Recognition of a MIP18 family-like domain by an antibody Fv

The starting design was an antibody Fv modelled against a MIP18 family-like domain-containing protein, where it sat across a cluster of surface loops and the helices beside them.

Target sequence: MSSLEDNIVKAIQKVYDPEIPVNIYELGLIYDIKIKDDGDVDIDMTLTSPFCPVAGTLPKEVAARVSEVEGVKKANVELVFEPAWSIDLMSDEAKLELNMTDNFSV

Starting design: VH: QVQLVQSGAEVKKPGASVKVSCKAFGYTFTSHSIHWVRQAPGQGLEWVGWIYPEYGITNYAQKFQGRVTMTRDTSISTAYMELSRLRSDDTAVYYCARNLPGYPASAIWGQGTMVTVSS VL: DIQMTQSPSSVSASVGDRVTIACRASESVDTYFNWYQQRPGKAPQLLIYAASNLHSGVPSRFSGSGSGTDFTLTINSLQPEDFATYYCQQSLGVHWTFGGGTKLEIK

The two are predicted to dock like this:
């Protein structure tokens, strides 16, 4: 991971979901990070539900924090809902931190 | 109107368990975390843990690990907190609370459930 | 866990006074920080969220400021109904913590 990419991820890790209080990177809400040659950064992200009340605010917070990273010219954040988010997308570290009581067989 | 209604007061002996209920009204129960906070007589607020009802995801304050279990029944929009191996210093009012929409701050509080642990 | 140190533990003030309550986090909580008011015998009530935003119905004489580790609640022109205990609280991450409380006594 480049120094710039690492700093972008660190900025994203400061953003928390208000209902599942894990940072959104560890929660698995970031689907893609593209760093362009001109310093623009395109981020595809999702929400824990398409009905989430933060649909209008969380992407703006991500864009604002990533735009503050040295070397980033502009951050563009797009909400995507395919694939749908599921608890399986959480990092192993986040899963160990939380108690997951409603497991099911696949 | 959004409301949380808790079960009634309990008197327990040391070593027993207690299960407090918190029934939600006026919103989509599965979409919002429920936090549990307790307050011993004359003392401050102490966070116990939370549950996200959609998936039953929980986390507990380290002090309560191994003694507390938070569950829910989504068919009746009810969250539960069970505390086992009770001791006299577990005597407290136990509150459930729900966050503001879109921000982690406890905006809606239940009326509280007094749990008294005495021999 | 992030510890919240609240000061003073109690304060006596007169109606009309300006009162300031401080809260310090043991590590940065950014603006994941809230204030609650609790009147005797009642459940706590949210007063200020995200360090500086007044919750619905809270009078404008209340204000909050700060970010990171140092936070302040100010009550301008203290009123008799402001007699209560005030708690700060961090809501960053998976574990929440409250300050020890400040009991405001009106004299």
């Amino acid at each position: 991971m480049s120094s710039l990419e690492d700093n972008i991820v660190k900025a994203i890790q400061k953003v928390y979901d208000p209902e599942i209080p894990v940072n959104i990177y560890e929660l698995g809400l970031i689907y893609d990070i593209k760093i362009k040659d001109d310093g623009d950064v395109d981020i595809d992200m999702t929400l824990t539900s398409p009905f989430c009340p933060v649909a209008g605010t969380l992407p703006k917070e991500v864009a604002a924090r990533v735009s503050e990273v040295e070397g980033v010219k502009k951050a563009n954040v797009e909400l995507v809902f395919e694939p749908a988010w599921s608890i399986d997308l959480m990092s192993d570290e986040a899963k160990l931190e939380l108690n997951m009581t409603d497991n099911f067989s696949v | 109107q959004v409301q949380l209604v808790q079960s009634g007061a309990e008197v327990k002996k040391p070593g027993a368990s207690v299960k407090v209920s918190c029934k939600a009204f006026g919103y989509t129960f599965t979409s919002h975390s429920i936090h549990w906070v307790r307050q011993a007589p004359g003392q401050g607020l102490e966070w116990v843990g939370w549950i996200y009802p959609e998936y039953g995801i929980t986390n507990y304050a380290q002090k309560f690990q191994g003694r507390v279990t938070m569950t829910r029944d989504t068919s009746i929009s009810t969250a539960y907190m069970e505390l086992s191996r009770l001791r006299s210093d577990d005597t407290a009012v136990y509150y459930c609370a729900r966050n503001l929409p879109g921000y982690p701050a406890s905006a809606i509080w239940g009326q509280g459930t007094m749990v008294t642990v005495s021999s | 866990d992030i510890q919240m140190t609240q000061s003073p533990s109690s304060v006596s003030a007169s109606v009309g006074d300006r009162v300031t309550i401080a809260c310090r986090a043991s590590e940065s909580v950014d603006t994941y920080f809230n204030w609650y008011q609790q009147r005797p015998g009642k459940a706590p009530q949210l007063l200020i969220y995200a360090a500086s935003n007044l919750h619905s119905g809270v009078p404008s004489r209340f204000s909050g400021s700060g970010s990171g580790t140092d936070f302040t609640l100010t009550i301008n022109s203290l009123q008799p109904e402001d007699f209560a205990t005030y708690y700060c609280q961090q809501s960053l991450g998976v574990h929440w913590t409250f300050g020890g409380g400040t009991k405001l006594e009106i004299k």

The structures and binding outcomes described here were all computed, and no measured affinity supports them. Numbering is sequential along each chain, and binder residues carry the label VH or VL.

The target loop from Y16 to P21 lay at the centre of the site. VH S33 hydrogen-bonded to target E19 and VH N99 to the backbone of target P18, while VH W50, VH Y52, VH P104, VL Y32, VL L92 and VL V94 packed around the loop. CDR-H2 also reached target W85, I87 and the stretch from E97 to D102, and VL D30 formed a salt bridge with target R65. Each mutant was made from, and compared with, the best design so far, called the parent.

When VH Y55E/VH I57M/VL L92R was assessed, it was predicted to bind less strongly than the parent. VH Y55 had rested against target W85 and I87, VH I57 against target L98 and M100, and VL L92 against target Y16. The mutant could not be placed reliably, so its contacts were unknown. Putting charges on two largely nonpolar patches was a plausible cause of the loss.

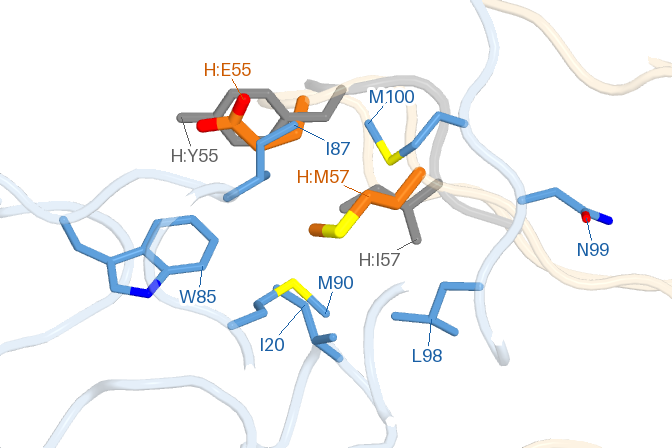
VH I57M and VH Y55E near target W85, I87, L98 and M100, with old side chains gray, new ones orange and target residues blue. These views use one predicted model apiece and draw its polar contacts as dashes; a bond that most other predictions lack is treated as absent in the text.

The binder with VH S33Y/VH W50M/VH G56L was a weaker predicted hit than the parent. No dependable model of the complex emerged. In the parent, the small VH S33 fitted against target E19, the broad ring of VH W50 covered target I20, P21 and L98, and the backbone of VH G56 bonded to target T101. Crowding at either small residue, or loss of the ring, could have been responsible.

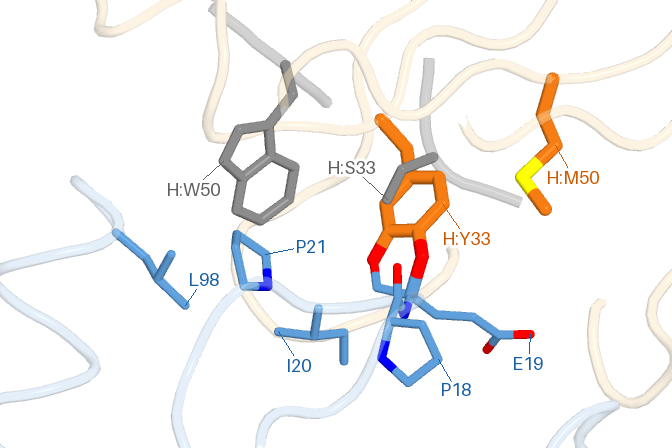
VH S33Y and VH W50M beside target E19, I20, P21 and L98.

With VH H32Y/VH T58S/VH Y103V, affinity was expected to increase greatly, and this mutant became the parent. Histidine at VH 32 had only grazed target E19, whereas tyrosine packed against both E19 and P53 of the target. Aromatic rings pair well with proline, which may explain part of the gain. Elsewhere, VL Y32 acquired a hydrogen bond to the backbone of target K14. VH S58 lost the threonine's hydrogen bonds to target N99, and VH 103 stayed at the fringe of target P18. The three contributions could not be separated.

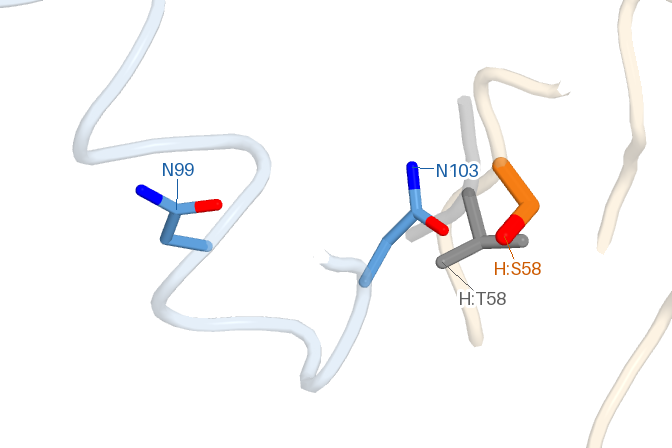
VH T58S beside target N99 and N103.

Predicted affinity for VH Y52F/VL V29I/VL F33L went down. VH F52 lay against target E19 and I20 as the tyrosine had, and neither VL position made a lasting contact before or after. The contacts did not explain the decline.

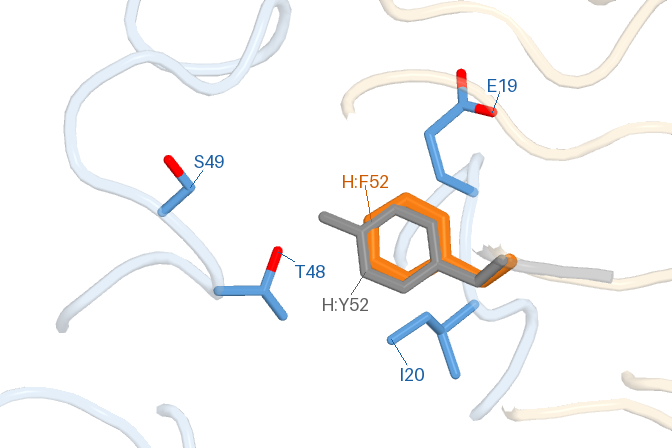
VH Y52F with target E19, I20, T48 and S49.

The mutant VH Y52F/VH P101S/VL V94P was computed to bind less strongly than the parent. VH 52 kept its packing, and VH 101 still only brushed target P53. Proline, which has no amide hydrogen to donate, lost the backbone hydrogen bond from VL 94 to target P21 and sat more loosely on target E97. That may have outweighed the new contacts that VH S58 and VH Y60 made with target N99.

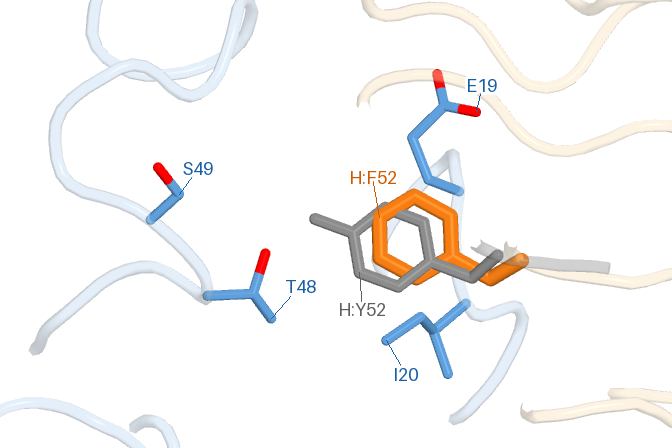
VH Y52F beside target E19 and I20, with target T48 and S49 also drawn.

The binder with VH S33K/VH Y52R/VL Y32W was a far weaker hit in the prediction, and its position on the target was uncertain. VH S33 and VH Y52 had both contacted target E19. Positive charges might seem suited to that glutamate, but the parent held it through backbone hydrogen bonds and close packing, which long side chains could disrupt. Tryptophan also lacked the hydroxyl of VL Y32, a residue that had hydrogen-bonded to target E61 and the backbone of target K14 and Y16.

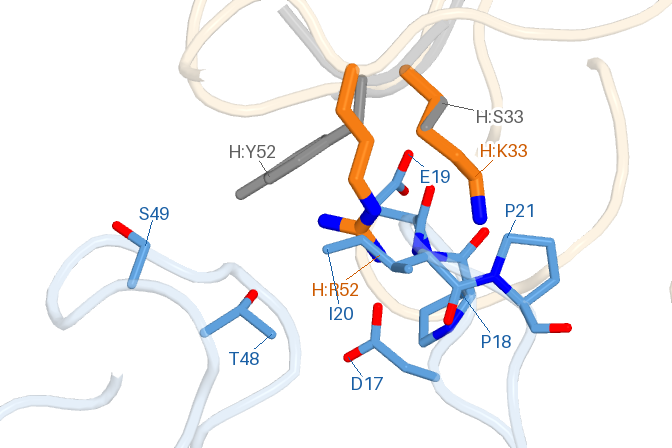
VH Y52R and VH S33K, laid onto the parent's pose, near target D17, E19 and I20.

With VH Y32H/VH Y55V/VH N99H, affinity was expected to fall sharply. The edits removed the tyrosine lying on target E19 and P53, shortened the side chain that met target W85, and replaced the asparagine bonded to the backbone of target P18. Without a trustworthy bound model, the loss could not be assigned among these sites.

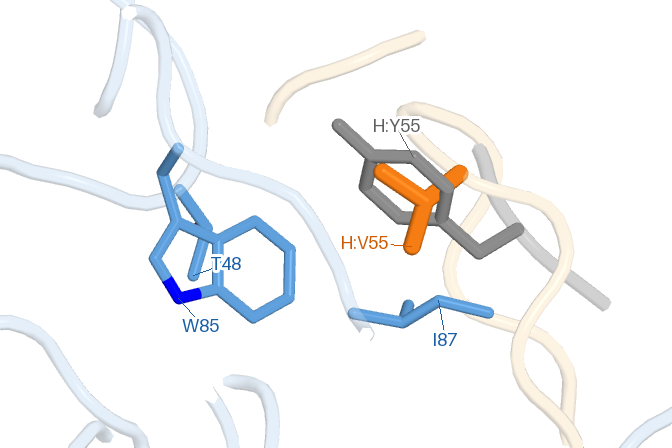
VH Y55V beside target T48, W85 and I87.

Predicted affinity for VH S31A/VH S58P/VL L92P dropped steeply, and no clear binding mode was found. The two serines had made only marginal contacts, while VL L92 had leaned on target Y16. Two new prolines may have distorted the binder's backbone, since even a residue that contributes little contact can help position its neighbours.

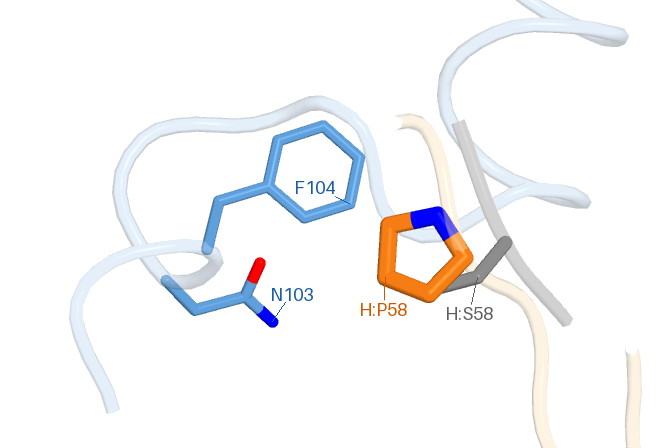
VH S58P beside target N103 and F104.

On assessment, VH Y52F/VH S58T/VH P101T was predicted to bind far less strongly than the parent. Yet VH F52 retained its packing, VH T58 recovered its hydrogen bonds to target N99, VH 101 exchanged a glancing contact with target P53 for packing against target P18, and VL V94 gained packing with target P21. These contacts did not account for the result, a reminder that added contacts need not make a better design.

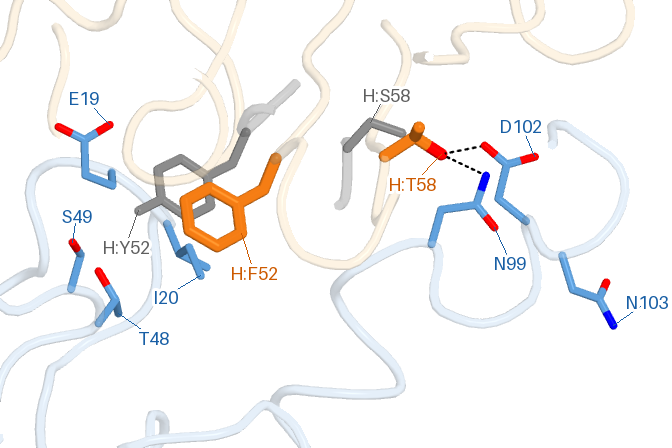
VH S58T and VH Y52F with target E19, I20, N99 and D102.

The binder with VH G56L/VH N99R/VL G93A was a much weaker predicted hit and could not be positioned with confidence. VH N99 had bonded to the backbone of target P18, and arginine was probably too large for that central spot. Both glycines had lain just within reach of the target, so adding side chains there may also have caused crowding or strain.

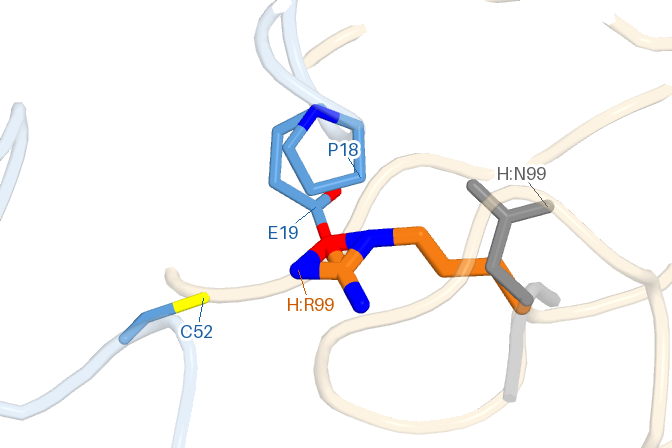
VH N99R beside target P18, E19 and C52.

With VH Y52F/VH L100F/VH P104V, affinity was expected to decrease. VH 52 still lay on target E19 and I20, and valine at VH 104 met target P18 as proline had. VH 100 gave up its faint contact with target E19, and VH I57 no longer packed against target L98. The loss of that nonpolar contact may have contributed, though it could not be traced to one edit.

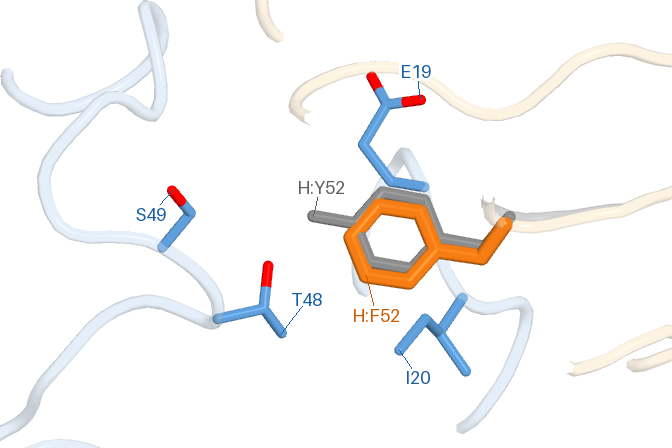
VH Y52F near target E19, I20, T48 and S49.

Predicted affinity for VH S33L/VH N59S/VL D30N went down greatly. The new contacts could not be established. Leucine placed a bulky side chain with no hydroxyl where VH S33 had held target E19, and asparagine removed the charge that paired VL D30 with target R65. Either seemed a likelier cause than the edit at VH N59, which had only skimmed target E97 and L98.

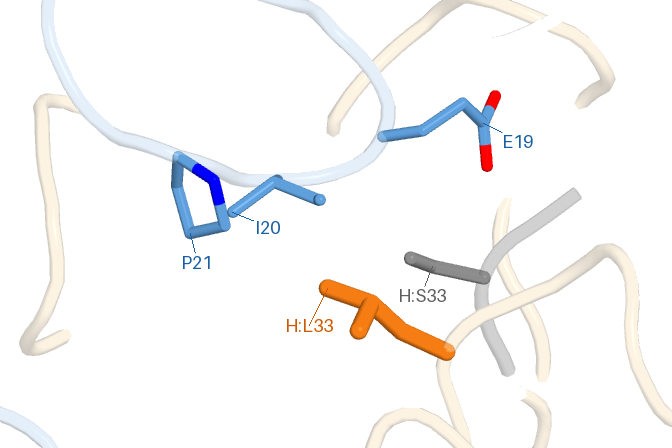
VH S33L beside target E19, I20 and P21.

The mutant VH E54L/VH P101E/VL W96F was computed to bind more strongly than the parent and took its place. VH 54, previously without a lasting contact, now brushed target T48 and S49. Two marginal contacts became firm packing, VH E101 against target P53 and VL F96 against target P21. The methylene groups of glutamate and the smaller aromatic ring may have fitted these prolines more closely, although no edit was tested alone.

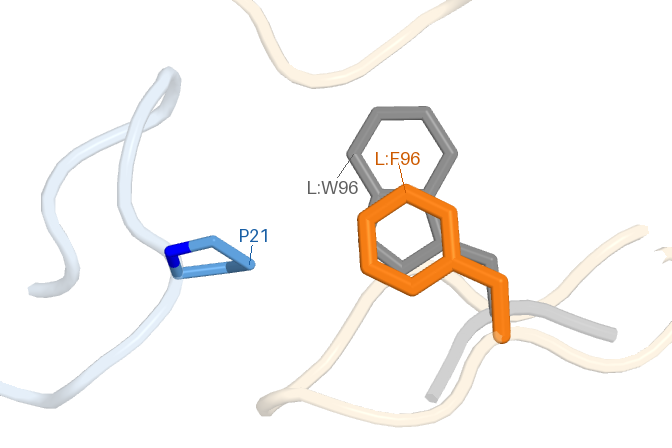
VL W96F beside target P21.

The binder with VH Y32L/VH N99Y/VH G102I was a far weaker predicted hit, with no reliable placement. In the parent, VH Y32 covered target E19 and P53, VH N99 bonded to target E19 and the backbone of P18, and VH G102 lay just beside target P18, P53 and V54. Tyrosine and isoleucine probably overfilled this space, in keeping with the steep losses that accompanied histidine and arginine at VH 99. Removing the ring at VH 32 may have added to the cost.

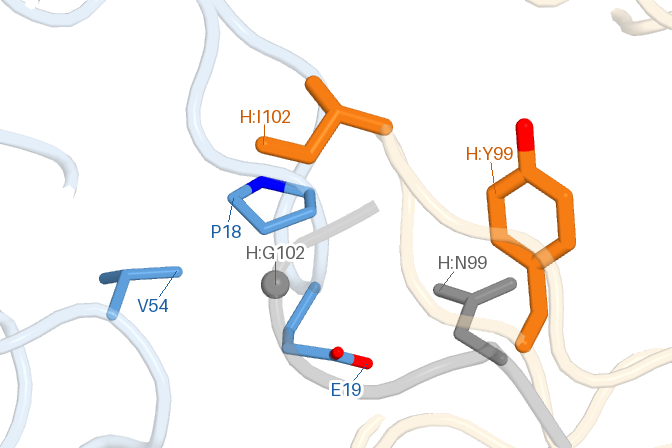
VH G102I and VH N99Y, laid onto the parent's pose, near target P18, E19 and V54.

With VH Y52F/VL V94P/VL H95R, affinity was expected to increase, and the mutant became the parent. Histidine at VL 95 had made no stable contact, whereas the longer, positively charged arginine formed a salt bridge with target E97. VL P94 again lost the backbone bond to target P21, but here packed against target E97. VH F52 kept its contacts, and VH N59 gained packing with target L98. Because the other two edits had appeared together in a losing mutant, the salt bridge was the likeliest source of the gain, though the differing backgrounds left this unproven.

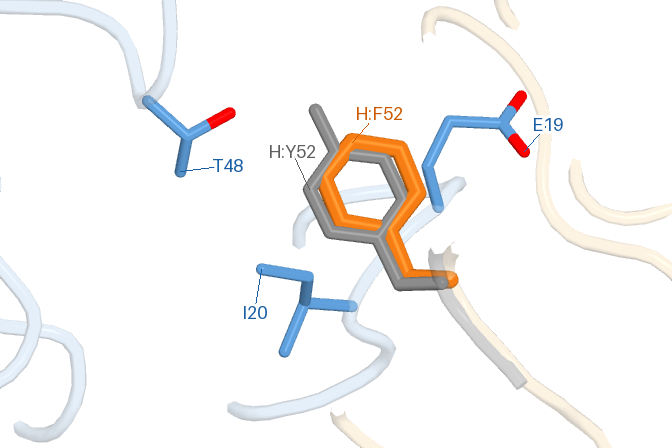
VH Y52F beside target E19, I20 and T48.

Predicted affinity for VH S31D/VH E101T/VL L92P went down. VH 31 remained at the edge of target E19, F51 and P53, and VL 92 still packed against target Y16. VH T101 left target P53 to pack and hydrogen-bond with target P18, while VH P104 lost its own contact there. That rearrangement, or a new negative charge near target E19, may have been unfavorable.

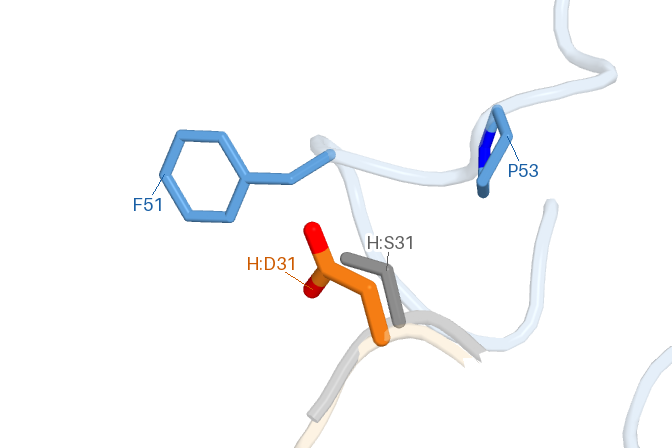
VH S31D beside target F51 and P53.

The best design overall combined VH H32Y/VH T58S/VH Y103V, VH E54L/VH P101E/VL W96F and VH Y52F/VL V94P/VL H95R. It was predicted to bind far more strongly than the starting design, and its interface was modelled with confidence.

Final design: VH: QVQLVQSGAEVKKPGASVKVSCKAFGYTFTSYSIHWVRQAPGQGLEWVGWIFPLYGISNYAQKFQGRVTMTRDTSISTAYMELSRLRSDDTAVYYCARNLEGVPASAIWGQGTMVTVSS VL: DIQMTQSPSSVSASVGDRVTIACRASESVDTYFNWYQQRPGKAPQLLIYAASNLHSGVPSRFSGSGSGTDFTLTINSLQPEDFATYYCQQSLGPRFTFGGGTKLEIK

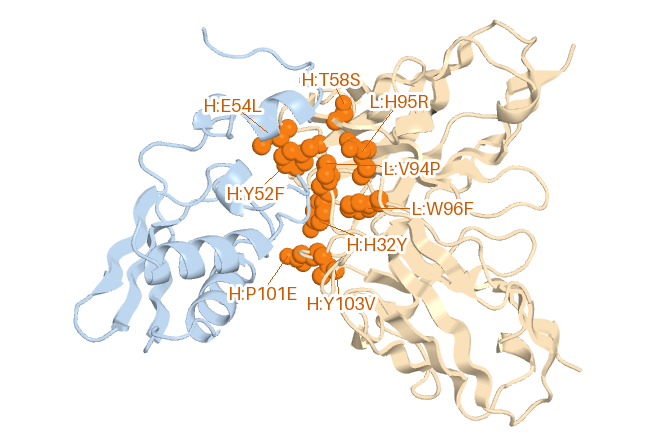
The final complex, with the target pale blue, the binder pale orange and the side chains that differ from the start as orange spheres.

The predictions favored a binder that held the target's Y16 to P21 loop with compact polar residues and surrounded it with rings and nonpolar side chains. Serine at VH 33 and asparagine at VH 99 supplied the central hydrogen bonds to target E19 and P18. Aromatics at VH 32, VH 50, VH 52, VL 32 and VL 96 enclosed the loop, helped by VH P104 and VL L92. Farther out, VH Y55 and VH I57 covered the nonpolar patch of target W85, I87 and L98, while VH Y32 and VH E101 lay on target P53. Complementary charges suited the rim, with VL D30 facing target R65 and VL R95 facing target E97. Although every edit was judged alongside others, the predictions argued against larger side chains at VH 33 and VH 99, replacement of the glycines at VH 56, VH 102 and VL 93, charges at VH 55 and VL 92, and prolines at VH 58 and VL 92.